Interviewer: What surface of the target does the binder cover?

Designer: The target is a HIT domain-containing protein. Its 66-residue, three-helix minibinder covers a tyrosine-rich loop, the neighboring strands, and a second loop leading into a largely hydrophobic helix. The structures and binding effects described here, however plausible, are computed rather than measured.

Interviewer: The target sequence is: MVYVENHGPSGCIFCEASASRQDEKALILYRSRSVFIQMNLYPYNPGHVMIAPYRHLDELQKLSADEQLDLIQEATRSMTILRELMNVDGFNLGMNQGKVAGAGVEHHLHLHVVPRWNGDTNFMPVIAETKVLPEALSATYRKLVSAFTTTL

The starting binder, our first reference, is: GNYKLTSEEELEELAKKYSKEELRKIKAVLEDKLERYEYNGIISDYDEYQYQLYKSFYKFLERYLQ

Computed backbone of the complex, before any changes:
């Protein structure tokens, strides 16, 4: 029932993803009680994920206390999982309210969790990327979803 | 650390280490990185620094590879 009901405006990628029963196609790594975790299709760094409420809301203060708690707890759990899986050195957490512009503009609140490694701040990551074959999206997804569904 | 943007002279010295074929691959990677930032928006000071750094090298390579 919940997965097939229309829960938000047409064209919202988060609403469409969360309503879908095709988690792999929608890149959903985990579904918590009030929020879900989605792999970013255009990651800044490997393991870049987004955490979004099921409800189509555009501001943090519109979330209930339980929703806010679920959001931050899943951010904490995400960082723990990613640190162990990928030897992450640190994270940037961030969200844009009222500053989002450009392609695919979403008025759906989401928290970015961006893994960071020592030495990822100069041109070396770009140069290194020219010398390796990219991992297939599905392979990346399966590694992440396995970690998010088997870790506490 | 302070994140310092790279001068055009430093970019030229870096570019001289690579063939034009290698630089075209670098330019393509830079373009992809820039598109990711433009799609998601800037979410931290680190991302802003990286965006400006990559944008400056991309623009340099557009001229250098003409």
């Amino acid at each position: 029932m919940v997965y097939v009901e229309n829960h938000g405006p047409s064209g919202c990628i988060f609403c469409e993803a969360s309503a879908s029963r095709q988690d792999e196609k929608a890149l959903i790594l985990y579904r918590s009680r009030s929020v879900f975790i989605q792999m970013n299709l255009y990651p800044y760094n490997p393991g870049h994920v987004m955490i979004a409420p099921y409800r189509h809301l555009d501001e943090l203060q519109k979330l209930s206390a339980d929703e806010q708690l679920d959001l931050i707890q899943e951010a904490t759990r995400s960082m723990t999982i990613l640190r162990e899986l990928m030897n992450v050195d640190g994270f940037n957490l961030g969200m844009n309210q009222g500053k989002v512009a450009g392609a695919g503009v979403e008025h759906h609140l989401h928290l970015h969790v961006v893994p960071r490694w020592n030495g990822d701040t100069n041109f070396m990551p770009v140069i290194a990327e020219t010398k390796v074959l990219p991992e297939a999206l599905s392979a990346t997804y399966r590694k992440l979803v396995s970690a998010f569904t088997t870790t506490l | 650390g302070n994140y310092k943007l790279t001068s055009e002279e430093e970019l030229e010295e870096l570019a001289k280490k690579y063939s034009k074929e290698e630089l075209r691959k670098i330019k393509a990677v830079l373009e992809d990185k820039l598109e990711r930032y433009e799609y998601n928006g800037i979410i931290s000071d680190y991302d802003e620094y990286q965006y400006q750094l990559y944008k400056s090298f991309y623009k340099f390579l557009e001229r250098y590879l003409q």

What does R to Q at position 36, in the binder's second helix, do?

Designer: The calculation disfavors it. In the reference, the arginine lies against target Y42 and Y44 and hydrogen-bonds to the backbone of P43. The variant cannot be placed reliably, so I can only infer that the shorter, neutral glutamine fails to replace those interactions.

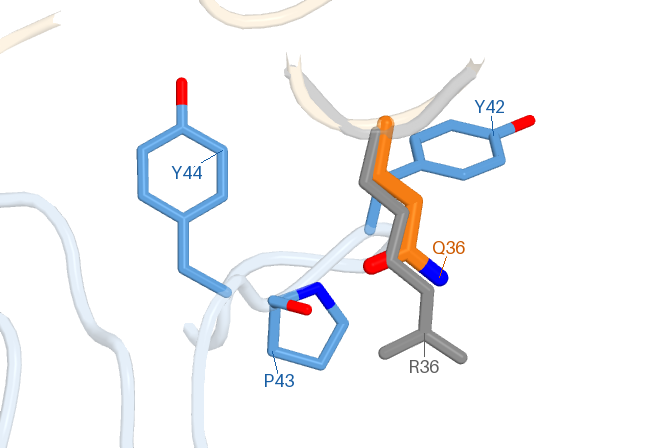
R to Q at position 36, overlaid on the reference pose, with the old side chain gray, the new one orange, and target Y42, P43 and Y44 blue. In every panel, a dashed line is a polar contact in that particular model; the text counts only contacts that most of the models share.

Interviewer: What about G to W at position 41 with F to Y at position 57?

Designer: That pair is disfavored. Binder G41, in the loop after the second helix, makes a backbone hydrogen bond to target Y44, while F57, in the third helix, meets target F123. No dependable pose emerges. Tryptophan might strain a turn suited to glycine, but either substitution could be responsible.

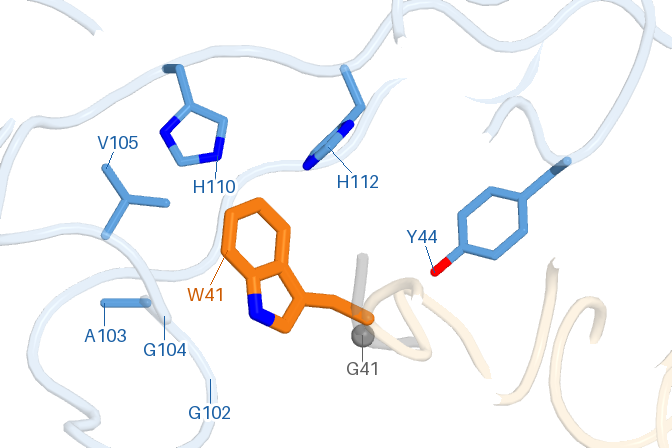
G to W at position 41, near target Y44, H110 and H112.

Interviewer: And Y to F at position 37, in the second helix?

Designer: The calculation has no real preference, so the tyrosine stays. Both rings rest against target Y44, and binder I26 gains a contact with target I127. The tyrosine's hydroxyl appears to contribute little here.

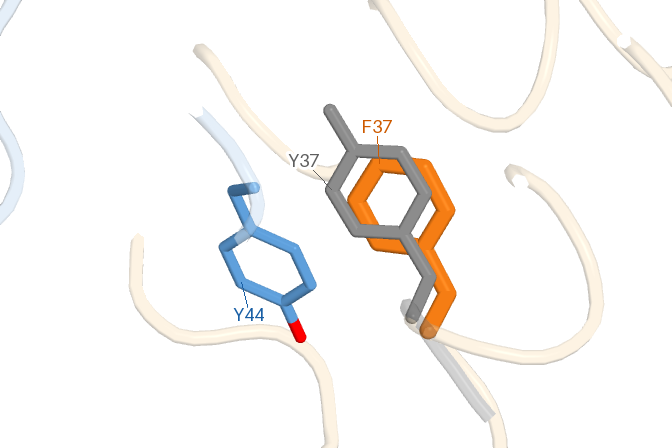
Y to F at position 37, beside target Y44.

Interviewer: How does I to T at position 43 fare alongside Y to V at position 54?

Designer: It is disfavored by the calculation. The binder's loop residue I43 nestles against target Y44, G94 and H112, and its third-helix Y54 covers target F123 and V126. The variant's placement is uncertain. Both substitutions remove nonpolar surface, a plausible cost, though their effects cannot be separated.

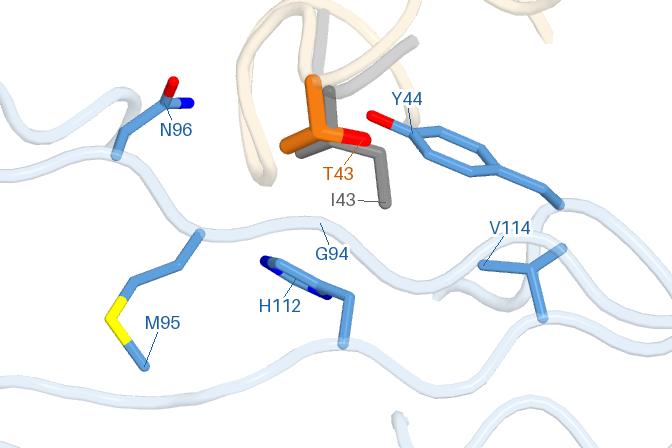
I to T at position 43, with target Y44, G94 and H112.

Interviewer: What happens with R to F at position 36?

Designer: This variant is disfavored too, and it has no trustworthy pose. A phenyl ring could in principle lie against target Y42 and Y44, but it cannot donate arginine's hydrogen bond to the P43 backbone. Taken with glutamine, this suggests that the site needs both reach and a polar, perhaps charged, tip.

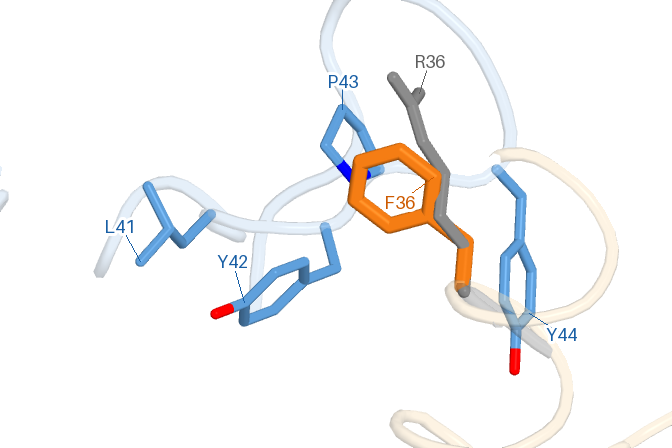
R to F at position 36, overlaid on the reference pose, near target Y42, P43 and Y44.

Interviewer: Suppose I to Y at position 43 comes with F to E at position 57?

Designer: The calculation disfavors the combination and leaves its geometry unresolved. Tyrosine may fit poorly where isoleucine meets target G94 and H112, and glutamate would put a charge where a nonpolar ring touches target F123. Either could account for the result.

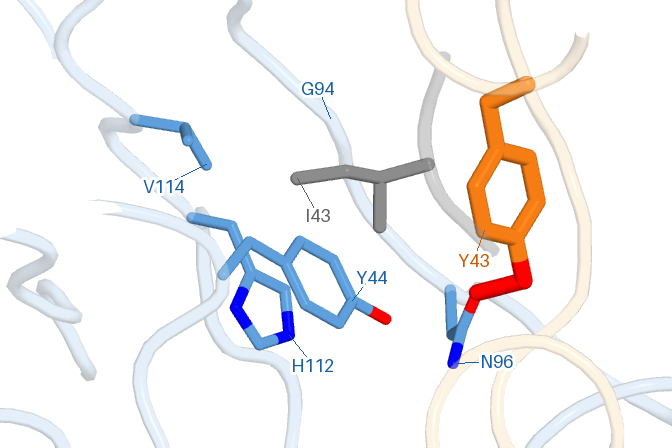
I to Y at position 43, among target Y44, G94, N96 and H112.

Interviewer: What of Y to F at position 39, late in the second helix?

Designer: It comes out about level and is not carried forward. Phenylalanine keeps the tyrosine's contact with target Y42, so the ring seems sufficient. Binder S44 loses its contact with target N92 at no evident cost.

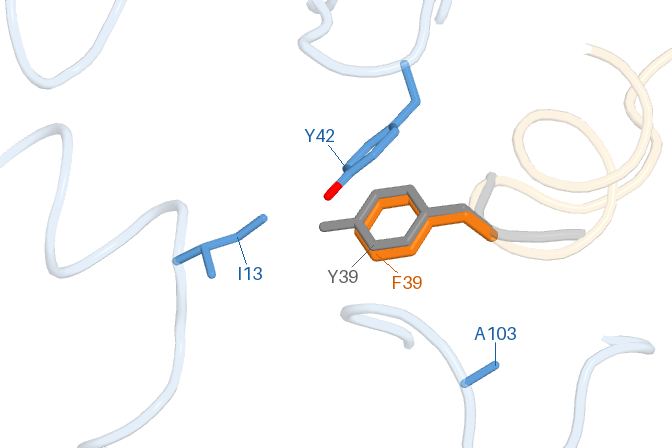
Y to F at position 39, with target I13, Y42 and A103.

Interviewer: And R to L at position 36 with L to F at position 53?

Designer: Together they are disfavored, with no reliable arrangement on the target. Leucine cannot supply arginine's hydrogen bond to target P43, consistent with the other substitutions there. However, binder L53 sits against target N122 and F123, and a bulkier ring in its place might also interfere.

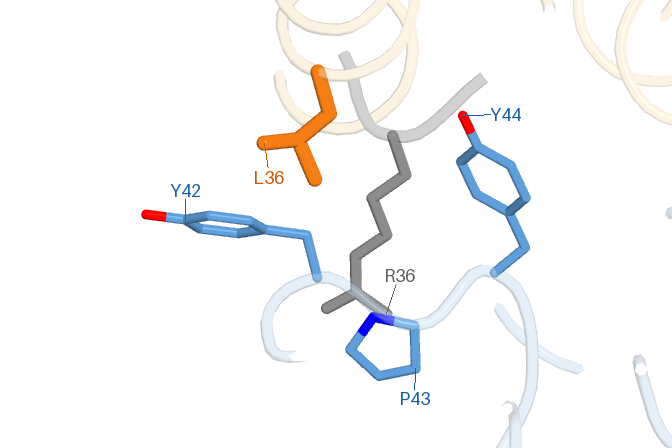
R to L at position 36, beside target Y42, P43 and Y44.

Interviewer: How about N to H at position 40 plus F to V at position 57?

Designer: The reference is favored over this variant. Binder N40 hydrogen-bonds to the target's own N40 and to its Y42 backbone, while fitting against Y44 and H112. Histidine may not reproduce that geometry, and valine may fall short of target F123. Without a credible pose, both explanations remain guesses.

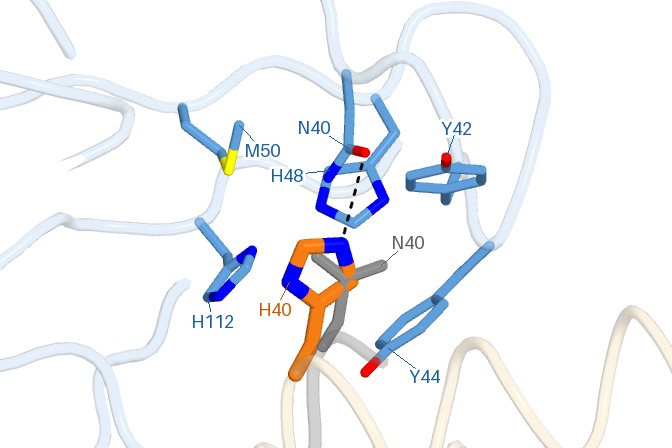
N to H at binder position 40, with target N40, Y42, Y44 and H112.

Interviewer: What does I to L at position 42, in the loop, change?

Designer: The calculation is essentially indifferent, and isoleucine stays. Its backbone hydrogen bond to target N96 gives way to glancing contacts with Y44 and N96, and binder S44 loses target N92. Those interactions may be dispensable, since the outcome hardly moves.

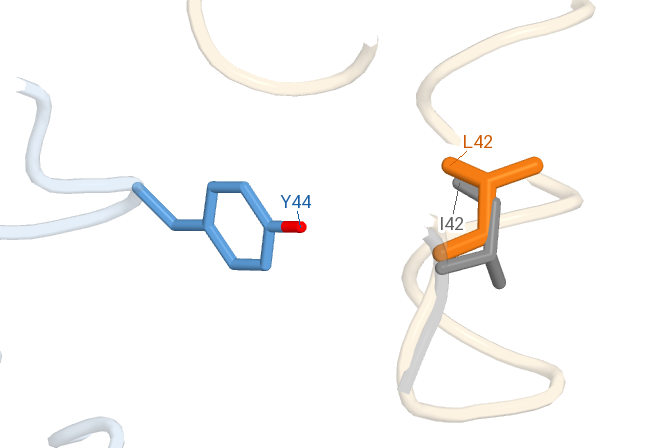
I to L at position 42, near target Y44.

Interviewer: In the third helix, what about Y to Q at position 46 with D to K at position 47?

Designer: That variant is disfavored. Binder Y46 lies along target R116 and T121 and hydrogen-bonds to both the side chain and backbone of D120, while binder D47 touches target Y44. The new contacts cannot be established. Losing the ring, reversing the neighboring charge, or both could be to blame.

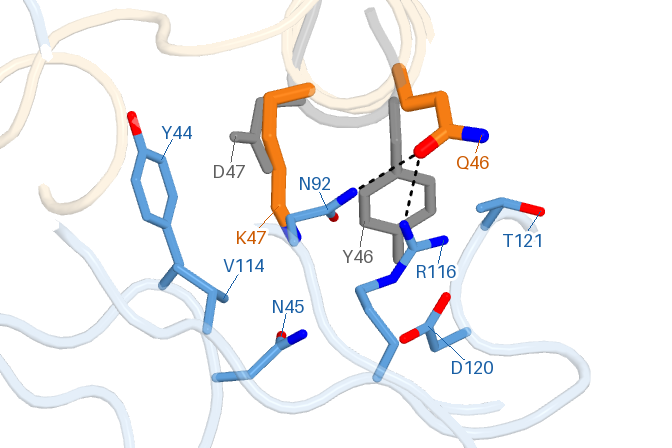
Y to Q at position 46 and D to K at position 47, with target Y44, R116, D120 and T121.

Interviewer: And L to N at position 53, farther along that helix?

Designer: The calculation favors it, and it becomes the reference. Leucine touches target N122 and F123, whereas asparagine keeps only F123. A polar amide may suit the edge of this hydrophobic patch, but no new hydrogen bond appears, and the contacts do not explain the gain.

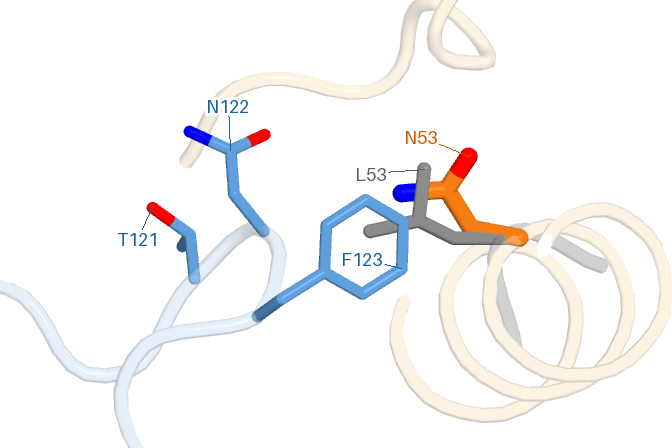
L to N at position 53, beside target T121, N122 and F123.

Interviewer: What follows from K to R at position 33, in the second helix?

Designer: This substitution is favored and joins N53 in the reference. Arginine keeps lysine's salt bridge to target E129, though not its contact with V126. Elsewhere, binder Y46 gains contact with target D120, and binder Q50 with target T121. Arginine's broad, flat charged group may pair with the glutamate in a way that lets the binder settle better.

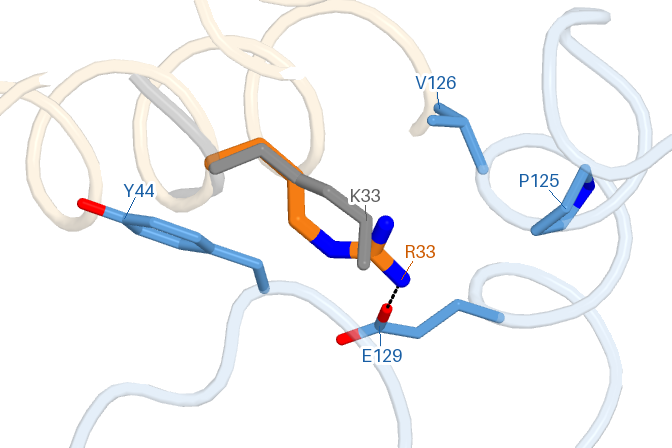
K to R at position 33, with target Y44, P125, V126 and E129.

Interviewer: How does Y to W at position 39 do with I to W at position 43?

Designer: It is strongly disfavored by the calculation. The tryptophans keep the old partners: target Y42 for position 39, and target Y44, G94 and H112 for position 43. However, binder I42 loses its hydrogen bond to target N96, and binder S44 its contact with target N92. The added bulk may displace the loop, but the same losses are tolerated with leucine at position 42, so they cannot alone explain so large a drop.

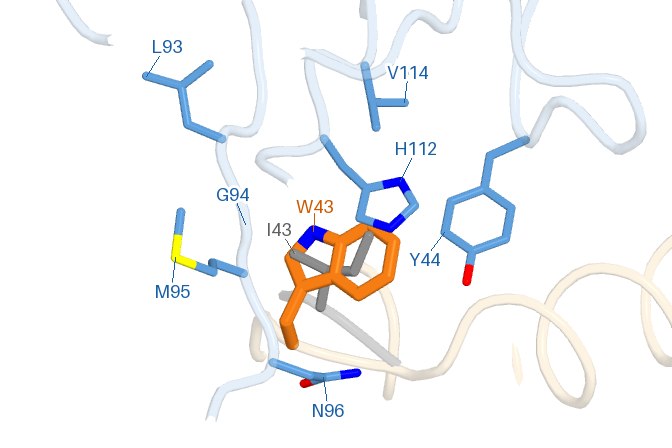
I to W at position 43, among target Y44, G94, N96 and H112.

Interviewer: What about I to V at position 26, in the second helix?

Designer: Valine is disfavored, so isoleucine remains. Either side chain only grazes target V126, I127 and T130, while binder Y46, some way off, loses its close fit against target D120. The local contacts offer no clear explanation.

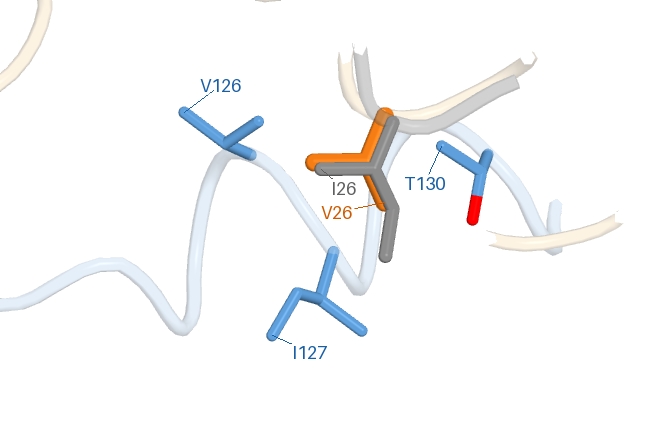
I to V at position 26, near target V126, I127 and T130.

Interviewer: And L to M at position 11, in the first helix, with V to T at position 29, in the second?

Designer: The calculation strongly favors this pair, and both are kept. Methionine preserves leucine's contact with target F123. Threonine, similar in shape to valine, still rests against target V126 and E129 and adds a hydrogen bond to T130. Binder T6 gains a hydrogen bond to target N122, and binder L14 and I26 gain contacts with target I127 and T130, respectively. Binder K25 loses target T130, and binder Q50 loses target T121. The new hydroxyl is an attractive explanation, but neither substitution is tested alone.

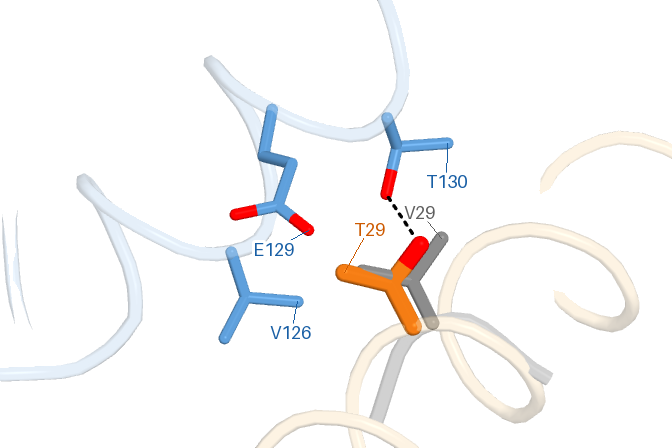
V to T at position 29, with target V126, E129 and T130.

Interviewer: Which design is best overall?

Designer: That last variant, which carries M11, T29, R33 and N53 and is strongly favored over the start. Its sequence is: GNYKLTSEEEMEELAKKYSKEELRKIKATLEDRLERYEYNGIISDYDEYQYQNYKSFYKFLERYLQ

Its interface is predicted with confidence. Binder R33 and R36 both form salt bridges with target E129 and hydrogen-bond to the target backbone at Y44 and P43, respectively, linking the target's helix and tyrosine-rich loop.

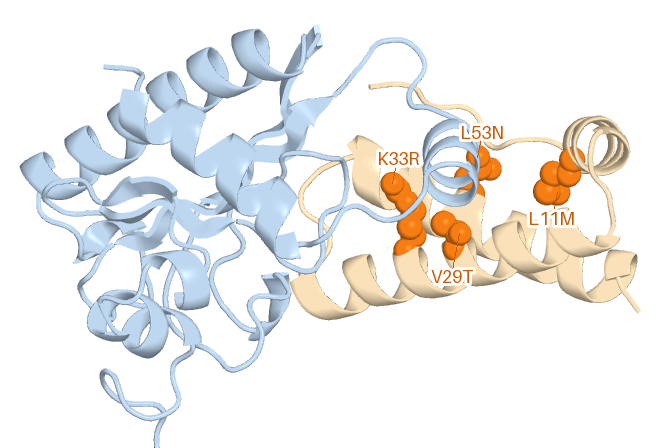
The final complex, with the target pale blue, the binder pale orange, and side chains that differ from the start as orange spheres.

Interviewer: So what does this target want from a binder?

Designer: The predictions favor arginines at binder positions 33 and 36, where long, positive side chains reach both target E129 and the loop backbone. Positions 37 and 39 present aromatic rings to the target's tyrosines, and either can lose its hydroxyl. Around target F123, V126 and I127, the favored design offers nonpolar surface from M11, L14, L30, Y54 and F57. It also has asparagine rather than leucine at 53, isoleucine rather than valine at 26, and a threonine at 29, favored together with M11, that hydrogen-bonds to target T130.

The predictions also favor keeping binder N40, G41, I43, Y46 and D47, although that evidence, like that for Y54 and F57, comes from paired substitutions. They argue against replacing R36, putting large aromatics at loop positions 41 and 43, and trading the rings that face target F123 for small or charged side chains.